# Antibody substitutions at the surface of PilM

The target is the type IV pilus biogenesis protein PilM from Rosenbergiella, possibly a single domain of it: MRSAEYDARYIVDYVDEISELQYKYPELPITEIPSLIKEKEAIRIFHVSSDEKLYLWVNNEDSLYSSLNDALGGSLVLGYYKQGVILNSFGSIVDARPPQGITEGSLVIIFRN

The starting antibody Fv has these heavy and light chains: VH: QVQLVQSGAEVKKPGSSVKVSCKASGGRLIFYEYSWVRQAPGQGLEWMGGILLILDTINYAQKFQGRVTITADESTSTAYMELSSLRSEDTAVYYCARFRQLEKLEIFWGQGTLVTVSS VL: DIVMTQSPDSLAVSLGERATINCKSSQSPLYSSTGKPALAWYQQKPGQPPKLLIYWASTRASGVPDRFSGSGSGTDFTLTISSLQAEDVAVYYCQQFRNRVWTFGQGTKVEIK

Co-folded model of the target and the binder:
């Protein structure tokens, strides 16, 4: 059985793996870390880098935003990709110039370097 | 400039072992994949295995499983490949390569180490 | 393990003519997280280590002349030299490197006809 809570846990485990390497090796740019980590097969997590930021994105599903927001505790930027910007759940712009290639309507997690 | 300097040529008898070193300059060794590729005279490229220390990951080609040991020492910036139970078929040039999979793929090769196995 | 099969084993081409080398993998070397095939092409001249030509199946490495191009997807990949030059006489190898396990094709020797 797969739910937004299970999917959120997989995504958080991936985020934690990135964060742990960044903390342990601060000289390692955040944009390089996904190339080191083994690809997760249970859920597709996409990534792209721009302006020394790492963007992780996944296909949206019901309740996933709220599950991720709770699990991440506000330590990272979370939003939706819509028409060339990233918006929070209130419709405010949290990133005005995300890179090309993010799928419309996706959930996006942003790491700063 | 990244440079990989390998240990010198070796002549070995069948049944013995050889350990080839690959000293790297530039960057911390733990952040890069170090692979070993051999090439017998007149033959193609044959991957033996590789190591990525930051993840404690070592992979061996199935053909060499049980005979090859790949290690690395961050304090000396040196990767090693040891091949045991040598046979005449192991006569080859052994290359180390530093590999990084970014948006741009980067690979740097050592100069190669000739290992000759003869009775 | 992914098996890489090149064809042909050797190829004789007149100066200025097109050379085409094929590489088939036993399974796709695709990274689903980036949509990029973990596939590269190398050139090797006698007494030298291999030189990277193409990576991600179609991206030309820095300093590689425009006459070299890579194409393909799934399990079928092609290296094309659009106008063979004298300095292109070499052995060419395809390589897959997905999940830090490498496999080389057996090589294709390219000669002037």
């Amino acid at each position: 059985m797969r739910s937004a809570e299970y999917d959120a846990r997989y995504i958080v485990d991936y985020v934690d793996e990135i964060s742990e390497l960044q903390y342990k090796y601060p000289e390692l740019p955040i944009t390089e870390i996904p190339s080191l980590i083994k690809e997760k097969e249970a859920i597709r997590i996409f990534h792209v880098s721009s302006d020394e930021k790492l963007y992780l994105w996944v296909n949206n599903e019901d309740s996933l935003y709220s599950s991720l927001n709770d699990a991440l505790g506000g330590s990272l930027v979370l939003g939706y990709y819509k028409q060339g910007v990233i918006l929070n759940s209130f419709g405010s712009i949290v990133d005005a110039r995300p890179p090309q290639g993010i799928t419309e309507g996706s959930l996006v997690i942003i790491f700063r370097n | 400039q990244v440079q990989l300097v390998q240990s010198g040529a070796e002549v070995k008898k069948p049944g013995s072992s050889v350990k080839v070193s690959c000293k790297a300059s530039g960057g911390r060794l733990i952040f890069y994949e170090y692979s070993w590729v051999r090439q017998a005279p007149g033959q193609g490229l044959e991957w033996m295995g590789g190591i990525l220390l930051i993840l404690d990951t070592i992979n061996y080609a199935q053909k060499f499983q049980g005979r090859v040991t790949i290690t690395a020492d961050e304090s000396t910036s040196t990767a090693y490949m040891e091949l045991s139970s040598l046979r005449s078929e192991d006569t080859a040039v052994y290359y180390c390569a530093r590999f990084r999979q970014l948006e741009k793929l980067e690979i740097f090769w050592g100069q190669g180490t000739l290992v000759t196995v003869s009775s | 393990d992914i098996v890489m099969t090149q064809s042909p084993d050797s190829l004789a081409v007149s100066l200025g003519e097109r050379a085409t080398i094929n590489c088939k993998s036993s399974q796709s070397p695709l990274y689903s997280s980036t949509g990029k095939p973990a596939l590269a092409w190398y050139q090797q001249k006698p007494g030298q280590p291999p030189k990277l030509l193409i990576y991600w199946a179609s991206t030309r490495a820095s300093g590689v002349p425009d006459r070299f191009s890579g194409s393909g997807s799934g399990t079928d990949f092609t290296l094309t030299i659009s106008s063979l030059q004298a300095e292109d006489v070499a052995v060419y190898y395809c390589q897959q490197f997905r999940n830090r396990v490498w496999t080389f094709g057996q090589g294709t020797k390219v000669e002037i006809k």

The heavy chain meets the target's helical residues L21, E32, S35 and L36 and its loop residues Y25, E27 and L28. The light chain reaches target L36, loop residues E39 and R44, and strand residue H47. Numbering is sequential along each chain.

Every structure and effect here is predicted, and none comes from a binding measurement. Each round is compared with the incumbent, the best design so far.

## Heavy CDR-H1 and CDR-H2

What does heavy L52S do in CDR-H2? It is predicted to be deleterious. The leucine packs against target L36, and the variant cannot be placed with confidence. Serine is probably too small and polar to cover that hydrophobic side chain.

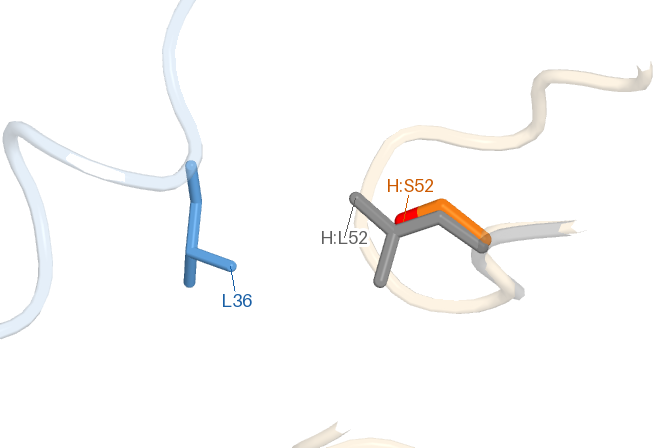
Heavy L52S, laid onto the earlier pose near target L36, with the old side chain gray, the new one orange and target residues blue. Dashes in these pictures mark polar contacts in a single prediction; the text counts only contacts that most of the models share.

How does heavy I30R fare in CDR-H1? Predicted affinity decreases. The isoleucine rests against target Y25, while the arginine variant has no reliable pose. A long, flexible, charged side chain may be a poor replacement for compact nonpolar packing.

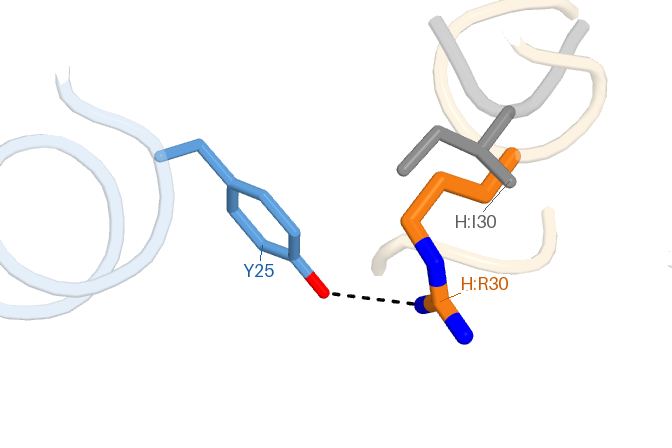
Heavy I30R beside target Y25.

And heavy F31H, one position along? This variant ranks worse. The phenylalanine lies across target Y25, E27 and L28. Histidine keeps a ring, but a smaller and more polar one that may suit this patch less well; its placement is uncertain.

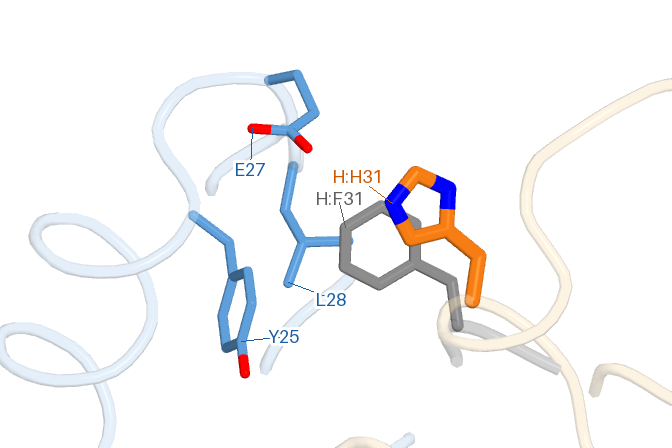
Heavy F31H, laid onto the earlier pose, with target Y25, E27 and L28.

## The target's E27 and E39 loops

What follows from light S33T in CDR-L1? The design is predicted to bind worse. The serine sits against target E39 and makes a backbone hydrogen bond with it. No dependable pose emerges with threonine, whose extra methyl group may crowd the spot.

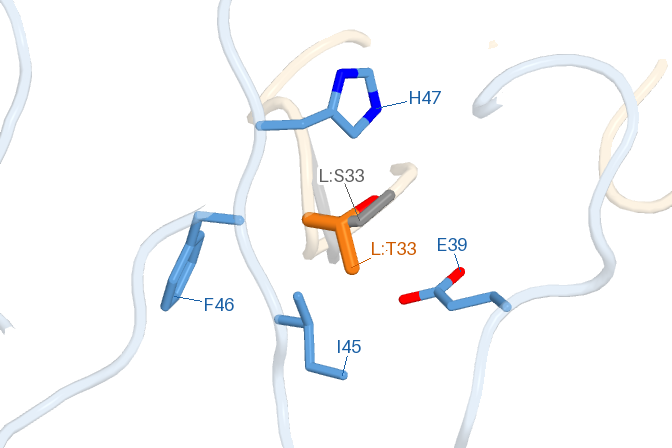
Light S33T with target E39, I45, F46 and H47.

What is the effect of heavy R28P in CDR-H1? It is predicted to be deleterious. The arginine forms a salt bridge with target E27. Proline removes that charge and restricts the backbone, and either change could explain why the complex is no longer confidently modelled.

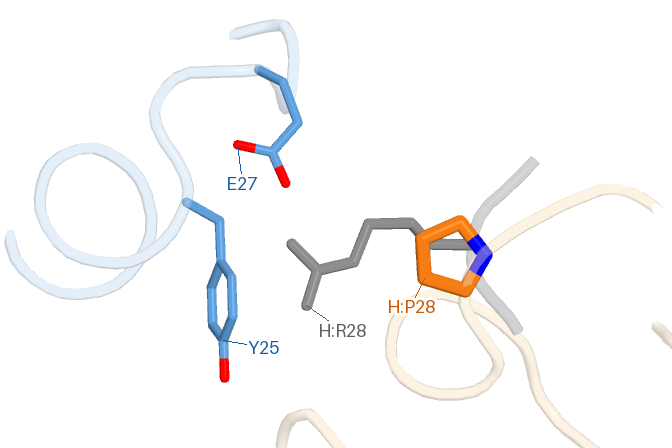
Heavy R28P with target Y25 and E27.

How does light R98P compare, in CDR-L3? It ranks worse. This arginine pairs with target E39, which proline cannot do. The variant's pose is unresolved, so the lost charge cannot be separated from a possible change in loop shape.

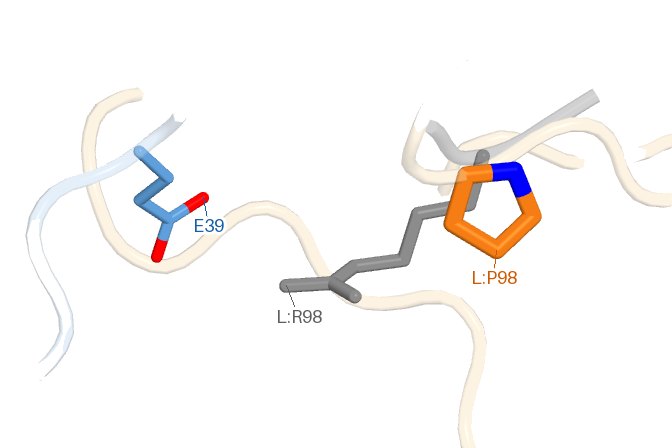
Light R98P beside target E39.

## Around target L36 and E32

What happens with heavy L52I? Predicted affinity falls, and the model gives no trustworthy pose. Isoleucine is as hydrophobic as leucine but branches nearer the backbone. Taken with the serine result, this suggests that packing on target L36 depends on leucine's particular shape.

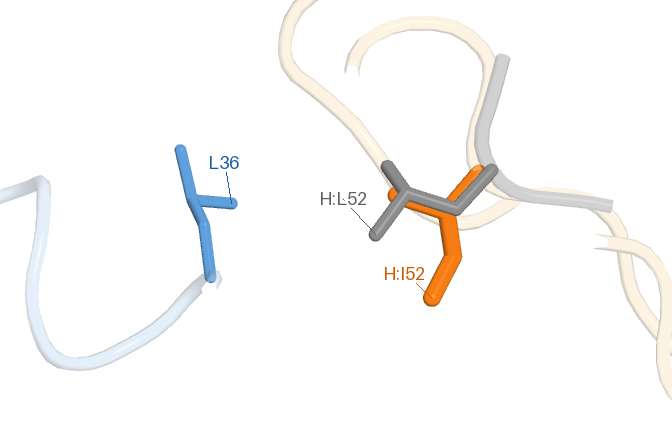
Heavy L52I beside target L36.

Where does heavy R100Y, in CDR-H3, leave the design? It ranks worse, so the starting design remains the incumbent. The arginine makes a salt bridge with target E32. A neutral tyrosine cannot supply that pairing, a plausible cause, although the variant's own contacts are uncertain.

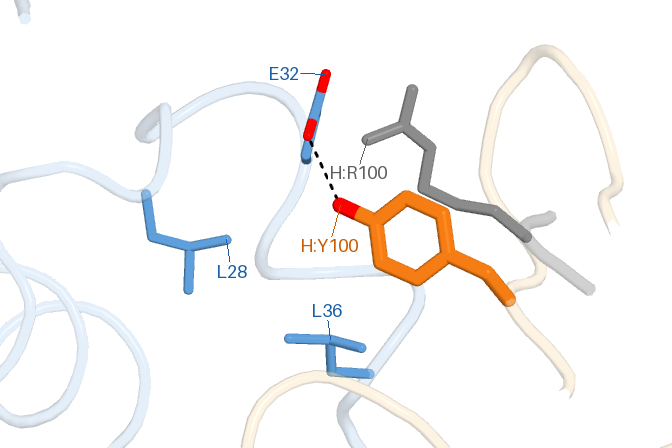
Heavy R100Y with target L28, E32 and L36.

## The light chain at target E39 and H47

What does light S33G bring? It is predicted to be beneficial and becomes the incumbent. Serine's contacts with target E39 give way to a hydrogen bond between the glycine backbone and that of target H47. Having no side chain may let the loop approach the strand, which would also fit the threonine result.

Light Y31 now packs against target E39 and hydrogen-bonds to H47, and heavy L55 reaches target I37. In exchange, light T34 leaves H47, while hydrogen bonds from heavy Q101 to target S35 and from light R100 to target L36 disappear.

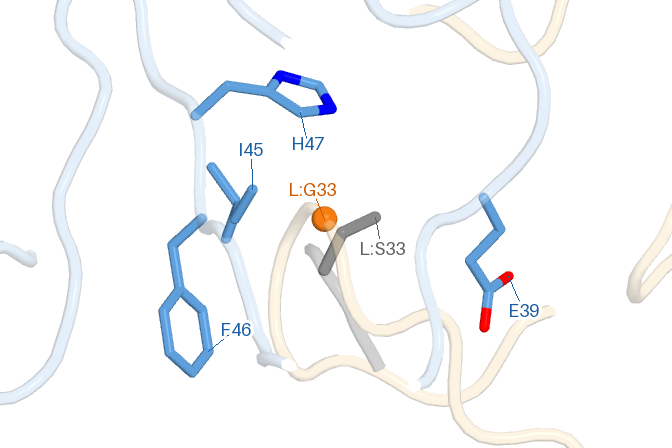
Light S33G with target E39, I45, F46 and H47.

How does light R98Y fare on this background? The variant is predicted to bind far worse. In the incumbent, the arginine bridges target E39 and E41. Tyrosine offers these acids no positive charge, which may be why no convincing pose is found.

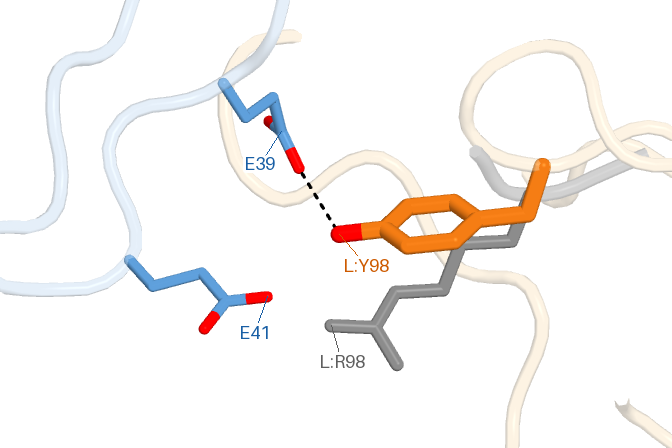
Light R98Y with target E39 and E41.

## Both chains, from target Y25 to R44

What comes of heavy F31V + light Y31H? Predicted affinity decreases sharply, and the pose is uncertain. Valine has less reach than the phenylalanine covering target Y25, E27 and L28. Histidine is shorter than the tyrosine that packs on target E39 and hydrogen-bonds to H47. Either substitution, or both, could be responsible.

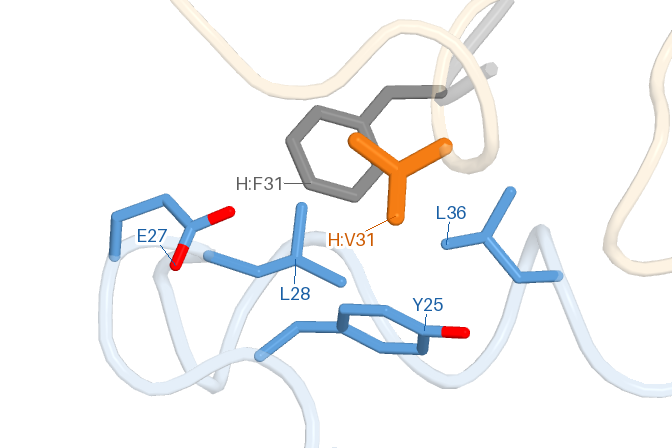
Heavy F31V with target Y25, E27, L28 and L36.

And heavy I30F + light R100G? The pair ranks far worse and cannot be positioned reliably. Phenylalanine adds bulk where isoleucine meets target Y25. Glycine removes an arginine that, in the incumbent, hydrogen-bonds to the backbone of target S35 and I37. The two effects cannot be told apart.

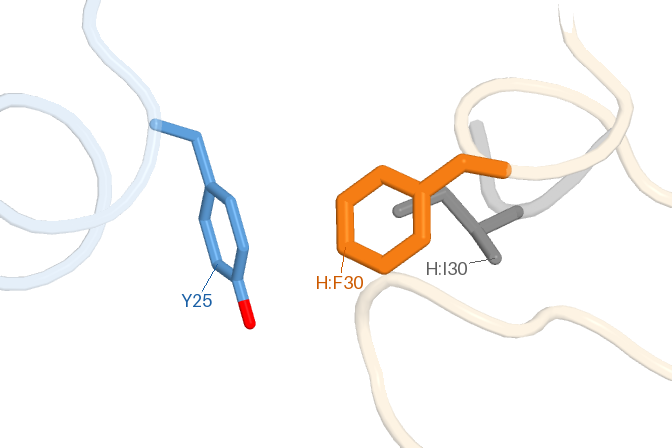
Heavy I30F beside target Y25.

What about heavy I54V + light S32F? Predicted affinity increases, and both are carried forward. The smaller valine keeps isoleucine's contact with target Y25 but gives up L21 and L36, while heavy L55 picks up L21. Like the serine before it, light F32 packs against target E39 and R44, and it now makes backbone hydrogen bonds with both.

Light Y31 also gains packing on target H47 and a hydrogen bond to the backbone of target P34. The new phenylalanine ring may cover the nonpolar stems of the charged side chains well, but neither substitution is tested alone.

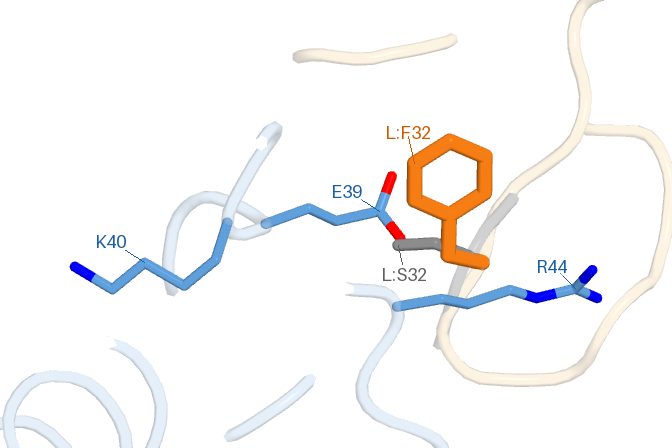
Light S32F with target E39, K40 and R44.

## CDR-L3 and CDR-H1

What does light R100F change? The design is predicted to bind better and becomes the incumbent. The arginine packs on target L36 and hydrogen-bonds to the backbone of S35 and L36. Phenylalanine trades those bonds for packing along target L36, I37 and K38, suggesting that this stretch suits a broad nonpolar face.

Elsewhere, heavy Q101 hydrogen-bonds to the target S35 backbone, heavy L55 reaches target E17, and light N99 touches target K38.

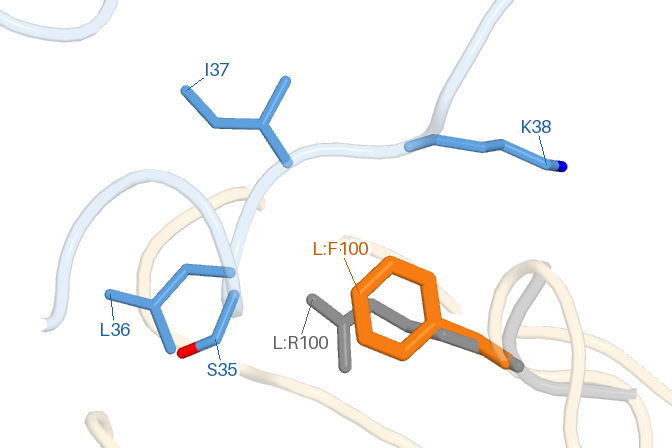
Light R100F with target S35, L36, I37 and K38.

How does heavy F31K fare? It is predicted to be strongly deleterious. Of phenylalanine's contacts with target Y25, E27 and L28, lysine keeps only L28 and forms no salt bridge with E27. Heavy V54 gains target L36, but heavy L55 loses target E17 and I37. As with histidine, the likely problem is the loss of a large hydrophobic ring.

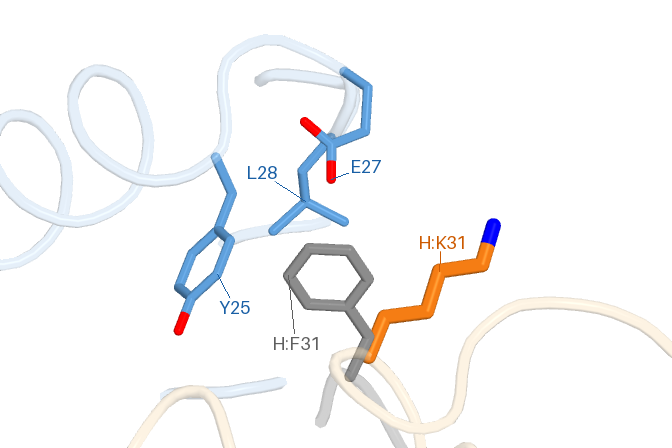
Heavy F31K with target Y25, E27 and L28.

What is the result of light R98L? It ranks far worse. The incumbent's arginine pairs with target E41, whereas leucine makes no lasting contact with the target. Heavy V54 gains target L36, but heavy L55 loses target E17, and the hydrogen bonds from heavy Q101 to target S35 and light Y31 to target H47 vanish. Proline, tyrosine and leucine all lack a positive charge, which points to its importance here.

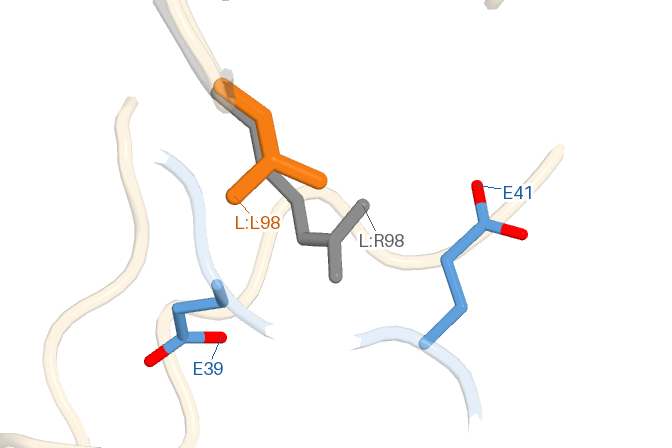
Light R98L with target E39 and E41.

## What PilM asks of a binder

The best design carries heavy I54V and light S32F + S33G + R100F. It ranks far better than the start, and its interface is predicted with confidence: VH: QVQLVQSGAEVKKPGSSVKVSCKASGGRLIFYEYSWVRQAPGQGLEWMGGILLVLDTINYAQKFQGRVTITADESTSTAYMELSSLRSEDTAVYYCARFRQLEKLEIFWGQGTLVTVSS VL: DIVMTQSPDSLAVSLGERATINCKSSQSPLYFGTGKPALAWYQQKPGQPPKLLIYWASTRASGVPDRFSGSGSGTDFTLTISSLQAEDVAVYYCQQFRNFVWTFGQGTKVEIK

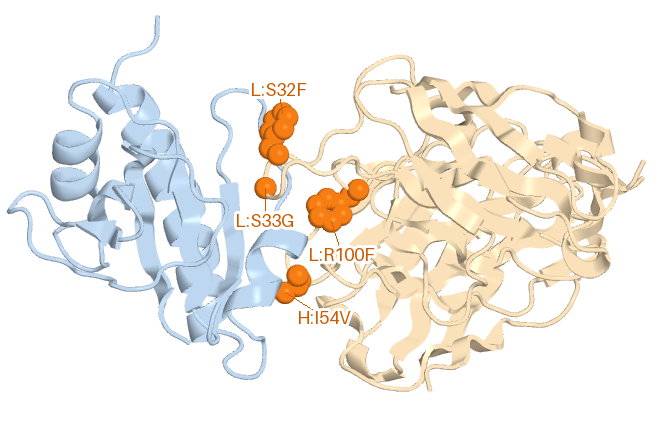
The final complex, with the target pale blue, the binder pale orange and side chains that differ from the start as orange spheres.

On the heavy chain, the predictions favor nonpolar packing: I30 and F31 at the target's Y25 loop, and L52 and L55 against target L36. They also favor keeping heavy R28 opposite target E27. Heavy R100 is preferred to tyrosine, although its salt bridge with target E32 is absent from the final model.

On the light chain, they favor R98 facing the acidic target residues E39 and E41, glycine at 33 beside the H47 strand, and phenylalanine at 100 along target L36 to K38. Light Y31 contacts target E39 and H47, while light F32 and heavy V54 are supported only as a pair.

The predictions argue against uncharged replacements at light 98, polar or charged ones at heavy 30 and 31, and proline at heavy 28. Even small changes of shape, such as isoleucine at heavy 52 or threonine at light 33, are expected to weaken binding.